# Redesigning a minibinder against a DUF4890 protein

The target was a DUF4890 domain-containing protein from Chitinophagaceae.

Target sequence: MKKILLVCCFAVLGATSFAQSGPTDAPVSKEEKARQKARQEQDLNDAFKATGLTDSQVSSVREVLETASKASKELKANTALTEDQKVEAKKKISDDKNTRLKEIMGADTYRKWNEVRKEQKARASAE

Starting binder sequence: WREPMRLMRRLMRVMERKEDDPRAWDNFDDFMKDLLDVQVETSEKIMAVRAKMAAAGGNSKERRRLMRELERILEDFRRKMEKLLRDVLRAN

In silico complex, binder last:
Amino acid sequence: MKKILLVCCFAVLGATSFAQSGPTDAPVSKEEKARQKARQEQDLNDAFKATGLTDSQVSSVREVLETASKASKELKANTALTEDQKVEAKKKISDDKNTRLKEIMGADTYRKWNEVRKEQKARASAE
Amino acid sequence: WREPMRLMRRLMRVMERKEDDPRAWDNFDDFMKDLLDVQVETSEKIMAVRAKMAAAGGNSKERRRLMRELERILEDFRRKMEKLLRDVLRAN
Repeated sequence: MKKILLVCCFAVLGATSFAQSGPTDAPVSKEEKARQKARQEQDLNDAFKATGLTDSQVSSVREVLETASKASKELKANTALTEDQKVEAKKKISDDKNTRLKEIMGADTYRKWNEVRKEQKARASAE
Repeated sequence: WREPMRLMRRLMRVMERKEDDPRAWDNFDDFMKDLLDVQVETSEKIMAVRAKMAAAGGNSKERRRLMRELERILEDFRRKMEKLLRDVLRAN
């Protein structure tokens, strides 16, 4: 059993108790989002180090990630697409991203990259 | 809250089956980012209503109105969470 996936879903359950909580400040909520983003950037840098990427490879990977993120944001803002069209576009964004990552890293390093990222995401969800 | 729990259990099973699939993890990351945004938005709405409740003091009519508003905010959150869960499940 992947207890870490249970913890991720438990975060959704925690949200249902918002009305039972005492007052919370809006800055605390914004601070929590900012903290999550900072952890994600640290995890990304750790993954670069753990996989032994060169500076050139790191730069290329960051460009691929930024391109995928921009495409995803544009997709979410698109009101002209049906839900089925958005599903297919999301699949293409992910497939293009992962194809480029594999091209940059090579098959062996790409496999190690995916293992490191998976562990990071599982650890972050538990926190 | 039965339906969101059912959908969440389905998502857990999907992620267990697809734990080595980078696309499934991309979809899960997107879901978690969107969920965080909805949580922050909902928290802000709840805090605004609670501030109005403090200002209402002993006015029981206004407090009942504000309680109904809290119920609407939580119901909206439930619907948004269900949509996010259905979307990530559809993507996988």

Every structure and outcome here came from a computer's prediction of the interface, and none was measured.

## Lys33 to Asp

We began in the binder's second helix, where Lys33 had no steady target contact. Set against the starting design, the Asp variant was predicted to bind better and became the current lead. Asp33 formed a salt bridge with target Lys37, so reversing the charge probably suited this basic patch.

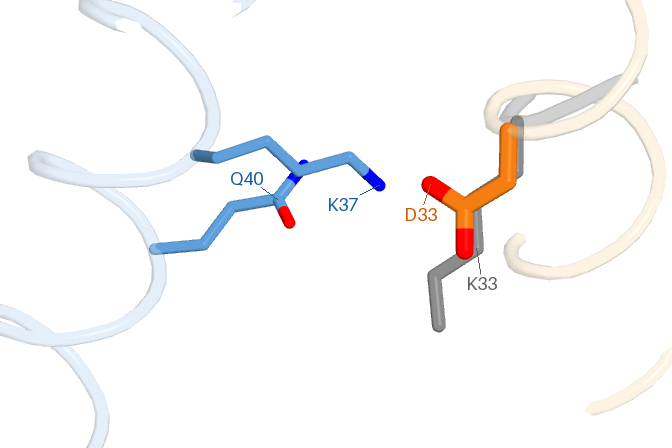
Lys33 to Asp, with the old side chain gray, the new one orange, and target Lys37 and Gln40 blue. These views use one predicted model apiece and draw its polar contacts as dashes; the text follows the consensus of the predictions, so the two can differ.

## Leu11 to Met, Glu16 to Val, Arg23 to Thr

Binder Leu11 grazed target Cys8, and Glu16 grazed target Ile4 and Leu5. Arg23 paired with target Asp95 but lay against the like-charged Lys91. Judged against the current lead, these replacements conferred no clear change in predicted binding and were dropped. Met11 brushed target Val12, Val16 met target Leu5, and Thr23 hydrogen-bonded to target Ser94 and Asp95, perhaps offsetting the lost salt bridge.

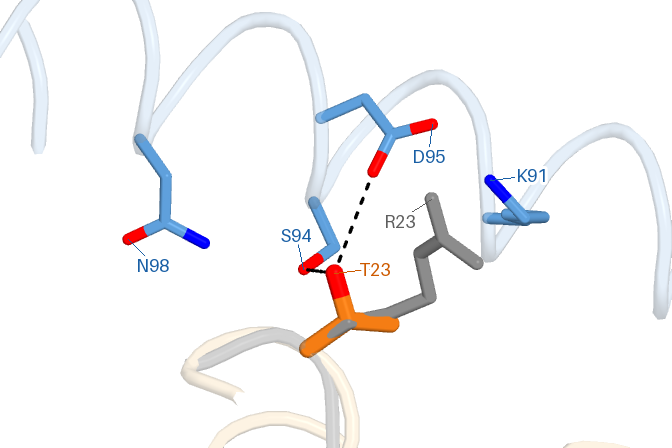
Arg23 to Thr, with target Lys91, Ser94 and Asp95.

## Glu19 to Ala, Phe28 to Leu, Arg50 to Lys

Binder Glu19 and Arg50 formed salt bridges with target Lys118 and Asp25 respectively, while Phe28 touched target Val7. The modelled interaction kept about the strength of the current lead, which stayed. Both bridges and the Val7 contact vanished, but hydrogen bonds from Ala19's backbone to target Lys118 and from Lys50 to target Thr24's backbone may have sufficed.

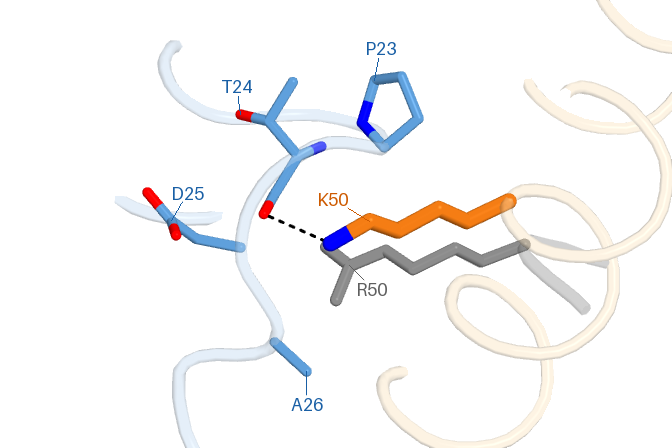
Arg50 to Lys, with target Pro23 through Ala26.

## Arg23 to Trp, Phe28 to Leu, Arg90 to Ser

Binder Arg23 contacted target Lys91 and Asp95, Phe28 target Val7, and Arg90 target Val87. The takeaway was that predicted binding held steady, so nothing was kept. Trp23 lay against target Lys90, Lys91 and Ser94, while Leu28 and Ser90 had no lasting contacts. The old contacts seemed replaceable.

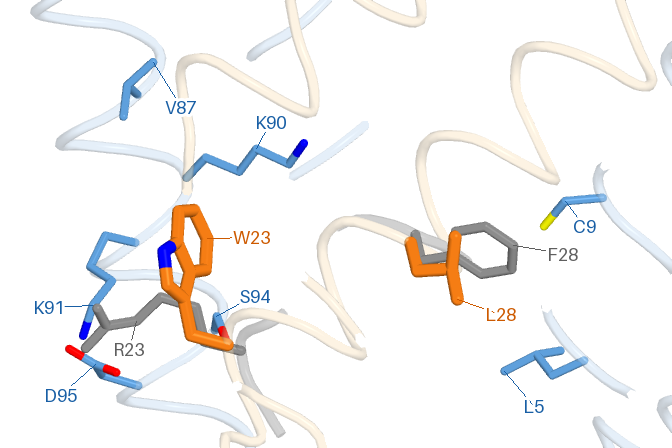
Arg23 to Trp and Phe28 to Leu, with target residues including Leu5, Lys90, Lys91 and Ser94.

## Leu36 to Phe

Binder Leu36 rested against target Lys33 and Gln36. With Phe there, predicted affinity was compromised, and leucine stayed. The ring reached the same partners, but the binder shifted and lost contacts with target Ile4 and Cys8. The site probably accommodated the extra bulk poorly.

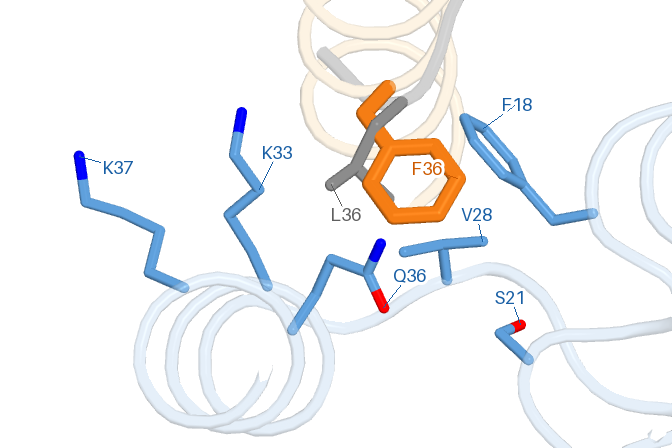
Leu36 to Phe, with target Val28, Lys33, Gln36 and Lys37.

## Met5 to Leu, Glu19 to Gln, Asp87 to Glu

Binder Met5 touched target Val12 and Thr16, Glu19 contacted target Ile4 and Lys118, and Asp87 sat near target Glu83. These replacements appeared to have little effect on computed binding and were set aside. Leu5 retained target Val12, Gln19 only grazed target Lys118, and Glu87 preserved the like-charge pairing. Again, Glu19's salt bridge looked dispensable.

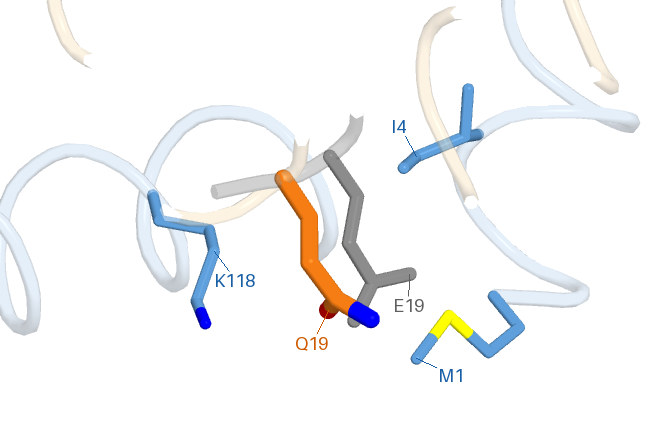
Glu19 to Gln, with target Met1, Ile4 and Lys118.

## Glu19 to Met, Asp26 to Val, Met47 to Phe

Binder Glu19 contacted target Ile4 and Lys118, and Met47 skimmed target Ala26. Asp26 hydrogen-bonded to target Ser94 and Asn98 and paired with target Lys97. Set against the current lead, this variant's predicted binding was far inferior, and it was discarded. No reliable arrangement of the complex emerged. Valine could not have made Asp26's polar bonds, a plausible cause, though that replacement was never isolated.

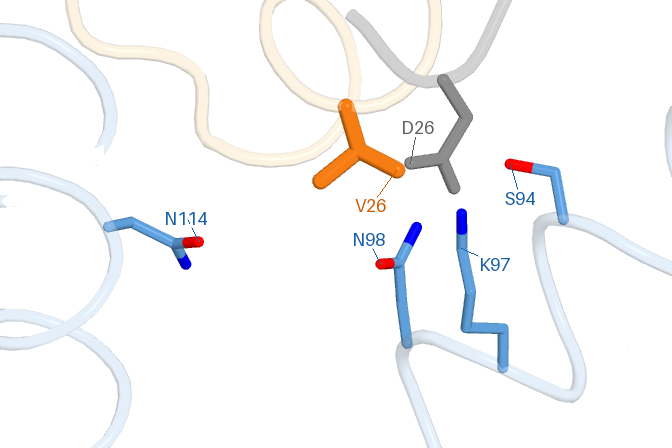
Asp26 to Val, with target Ser94, Lys97, Asn98 and Asn114.

## Met12 to Gln, Phe28 to Tyr, Leu74 to Arg

Binder Met12 touched target Cys8 and Phe28 target Val7, while Leu74, in the third helix, had no steady partner. Together the replacements conferred improved predicted binding, and all joined the current lead. Arg74 lay against target Phe18 and hydrogen-bonded to target Ser21 and the backbone of Phe18 and Gly22. Tyr28 bonded to target Ser125, and Gln12 made only glancing contacts. Arginine's long reach and hydrogen-bond donors plausibly suited the target loop, but the credit could not be divided.

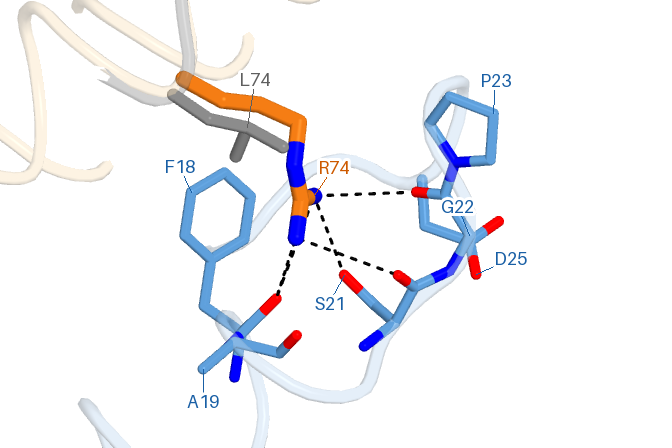
Leu74 to Arg, with target Phe18, Ser21 and Gly22.

## Glu16 to Asp, Glu19 to Asp, Leu35 to Ser

Binder Glu16 and Leu35 had no steady partners at this point, and Glu19, in a loop, only skimmed target Ile4 and Lys118. The modelled interaction gained strength, and this variant became the current lead. The binder shifted, with Asp16 against target Lys3 and Ser35 grazing target Phe10. Asp19 made a salt bridge and a backbone hydrogen bond to target Lys118. The shorter acids may have fitted these lysines better, or the shift itself may have helped.

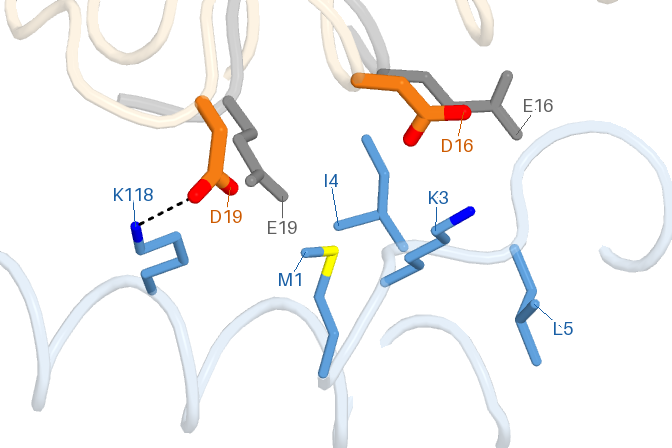
Glu19 to Asp and Glu16 to Asp, with target Lys3, Ile4 and Lys118.

## Trp1 to Tyr, Phe31 to Tyr, Asp34 to Val

Binder Trp1 covered target Gly14, Phe31 brushed target Phe10, and Asp34 paired with target Lys76. The upshot was that predicted binding deteriorated, so the current lead stood. Neither tyrosine held a contact, and Val34 touched target Lys76 without a charge to offer. Losing either the large ring or the salt bridge could have been responsible.

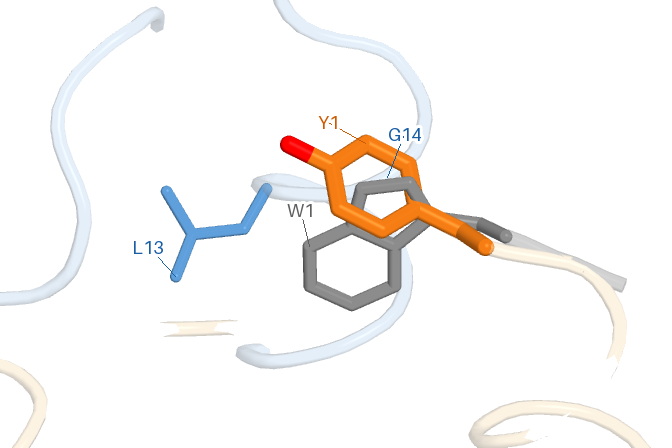
Trp1 to Tyr, with target Leu13 and Gly14.

## Arg74 to Leu, Phe77 to Pro, Met81 to Glu

Binder Arg74 now bonded to the backbone of target Gly14 and Thr16. Phe77 nestled among target Leu13, Phe18 and Pro27, and Met81 touched target Phe10. Expected affinity was compromised, and the variant was dropped. Leu74 merely grazed target Leu13, Pro77 lost contact, and Glu81 put a charge against target Phe10. Each could have hurt, and proline may also have disturbed the helix.

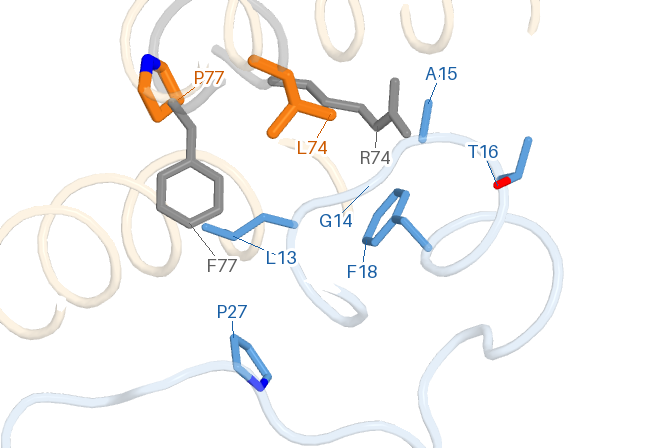
Arg74 to Leu and Phe77 to Pro, with target Leu13, Gly14, Thr16, Phe18 and Pro27.

## Arg9 to His, Gln12 to Glu, Arg90 to Pro

Binder Arg9 touched target Val7 and Arg90 target Val87, while Gln12 now bonded to the backbone of target Ile4 and Leu6. The replacements appeared to impair modelled binding and were not kept. His9 and Pro90 lost contact, and Glu12 simply rested on target Leu5. Since an earlier variant had tolerated losing Arg90's contact, likelier causes included glutamate's inability to donate hydrogen bonds and proline's strain on a helix.

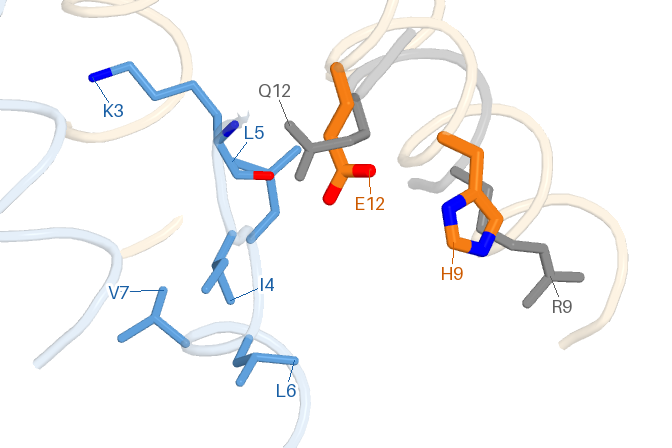
Gln12 to Glu and Arg9 to His, with target Lys3 through Val7.

## Asp33 to Asn

Binder Asp33 formed a salt bridge with target Lys37. Set against the current lead, the Asn variant was about equal in predicted binding, and aspartate stayed. Asn33 hydrogen-bonded to the same lysine. The earlier gain therefore probably came from removing a positive charge or adding a polar contact, without requiring an acid.

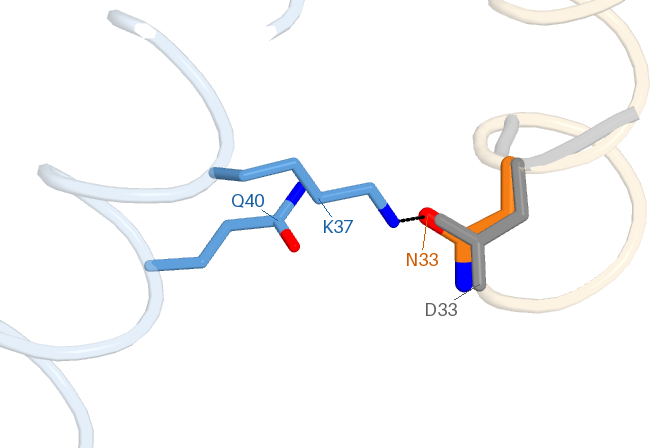
Asp33 to Asn, with target Lys37 and Gln40.

## Asp26 to Glu, Asp29 to Gly, Arg74 to Trp

Binder Asp26 engaged target Ser94, Lys97 and Asn98, Asp29 paired with target Lys121, and Arg74 held the backbone of target Gly14 and Thr16. Judged against the current lead, the variant showed diminished predicted binding and was rejected. Glu26 kept its polar bonds, but Gly29 lost the salt bridge, and the binder shifted. Trp74 traded hydrogen bonds for packing against target Ala15, Phe18 and Pro27. Positions 29 and 74 thus seemed the likelier causes.

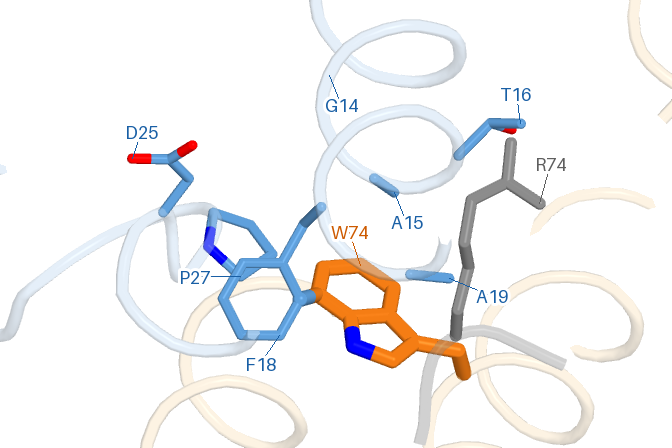
Arg74 to Trp, with target Gly14, Ala15, Thr16, Phe18 and Pro27.

## Gln12 to Met, Asn27 to Tyr, Ser43 to Ala

Binder Gln12 held the backbone of target Ile4 and Leu6, Asn27 skimmed target Lys90, and Ser43 touched target Pro27. The takeaway was weaker predicted binding, leaving the current lead in place. Tyr27 and Ala43 kept those neighbours, while Met12 moved onto target Cys8 and Cys9 as the binder shifted. The loss of glutamine's hydrogen bonds was again a likely cause.

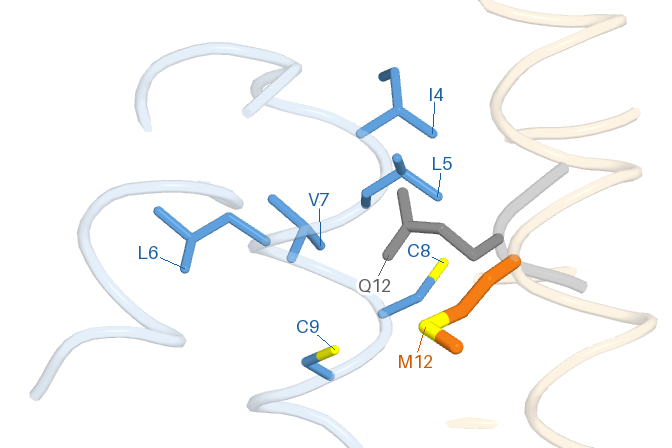
Gln12 to Met, with target Ile4 through Cys9.

## Met32 to Ala

Binder Met32 made only light contact with target Leu6. With Ala, predicted affinity was reduced, so methionine stayed. Ala32 had no steady partner, and the binder shifted, losing Leu11's contact with target Leu6, among others. So faint an original contact hardly explained the result, though methionine may have supported the surrounding packing.

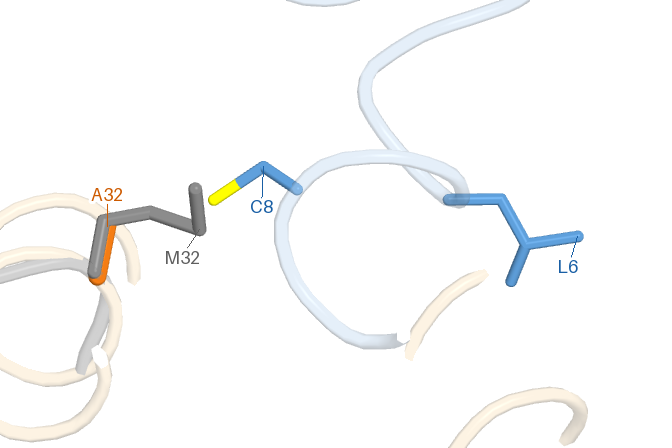
Met32 to Ala, with target Leu6 and Cys8.

## Met15 to Arg

Binder Met15, in the first helix, lay against target Ile4. Arginine appeared to impair computed binding and was not adopted. Arg15 held no contact, and binder Asp19 lost its backbone hydrogen bond to target Lys118. A charged side chain probably suited this hydrophobic spot poorly.

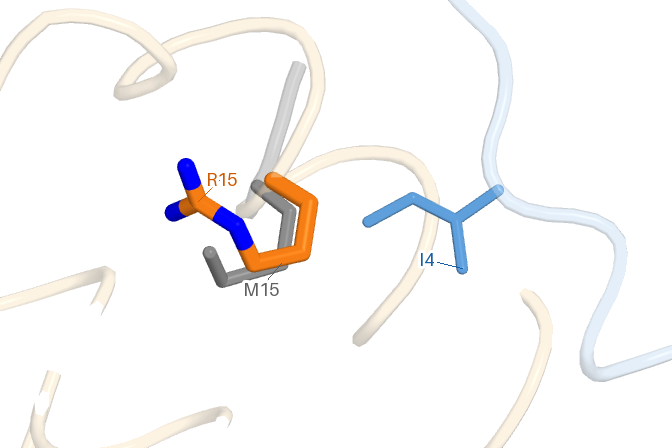
Met15 to Arg, with target Ile4.

## The resulting design and the target's preferences

The best design carried Met12 to Gln, Glu16 to Asp, Glu19 to Asp, Phe28 to Tyr, Lys33 to Asp, Leu35 to Ser and Leu74 to Arg. It was predicted to bind far better than the start, with a confidently modelled interface.

Final binder sequence: WREPMRLMRRLQRVMDRKDDDPRAWDNYDDFMDDSLDVQVETSEKIMAVRAKMAAAGGNSKERRRLMRELERIREDFRRKMEKLLRDVLRAN

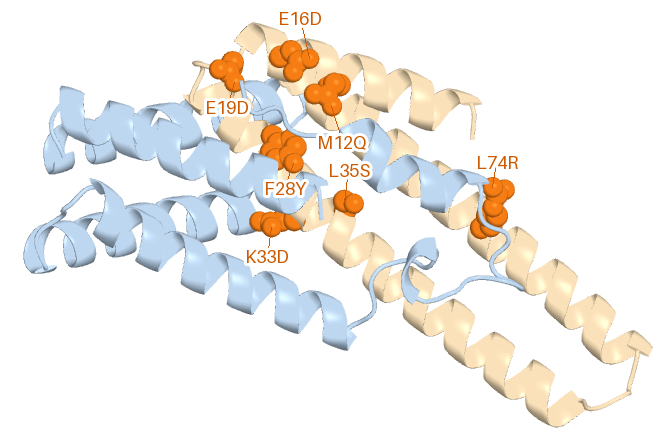
The final complex, with the target pale blue, the binder pale orange and the replaced side chains as orange spheres.

The predictions favored an acidic binder face against the target's lysines. Binder Asp19 and Asp20 paired with target Lys118, while Asp26, Asp29, Asp30, Asp33, Asp34 and Asp37 lined the second helix with salt bridges. Neutral asparagine served about equally at position 33.

They also favored hydrophobic packing against the target's N-terminal stretch. Binder Met8, Met15, Trp25 and Tyr28 gathered around target Ile4 and Leu6, while binder Ile46, Leu70, Ile73 and Phe77 surrounded target Phe18. For the backbone of that stretch, the preferred designs offered hydrogen-bond donors, binder Gln12 and Arg74, although neither was tested alone.

Single replacements argued against an aromatic ring at binder position 36, alanine at 32 and arginine at 15. Combined replacements suggested, less certainly, keeping Trp1, preserving the acids at 26, 29 and 34, and avoiding proline in the third helix.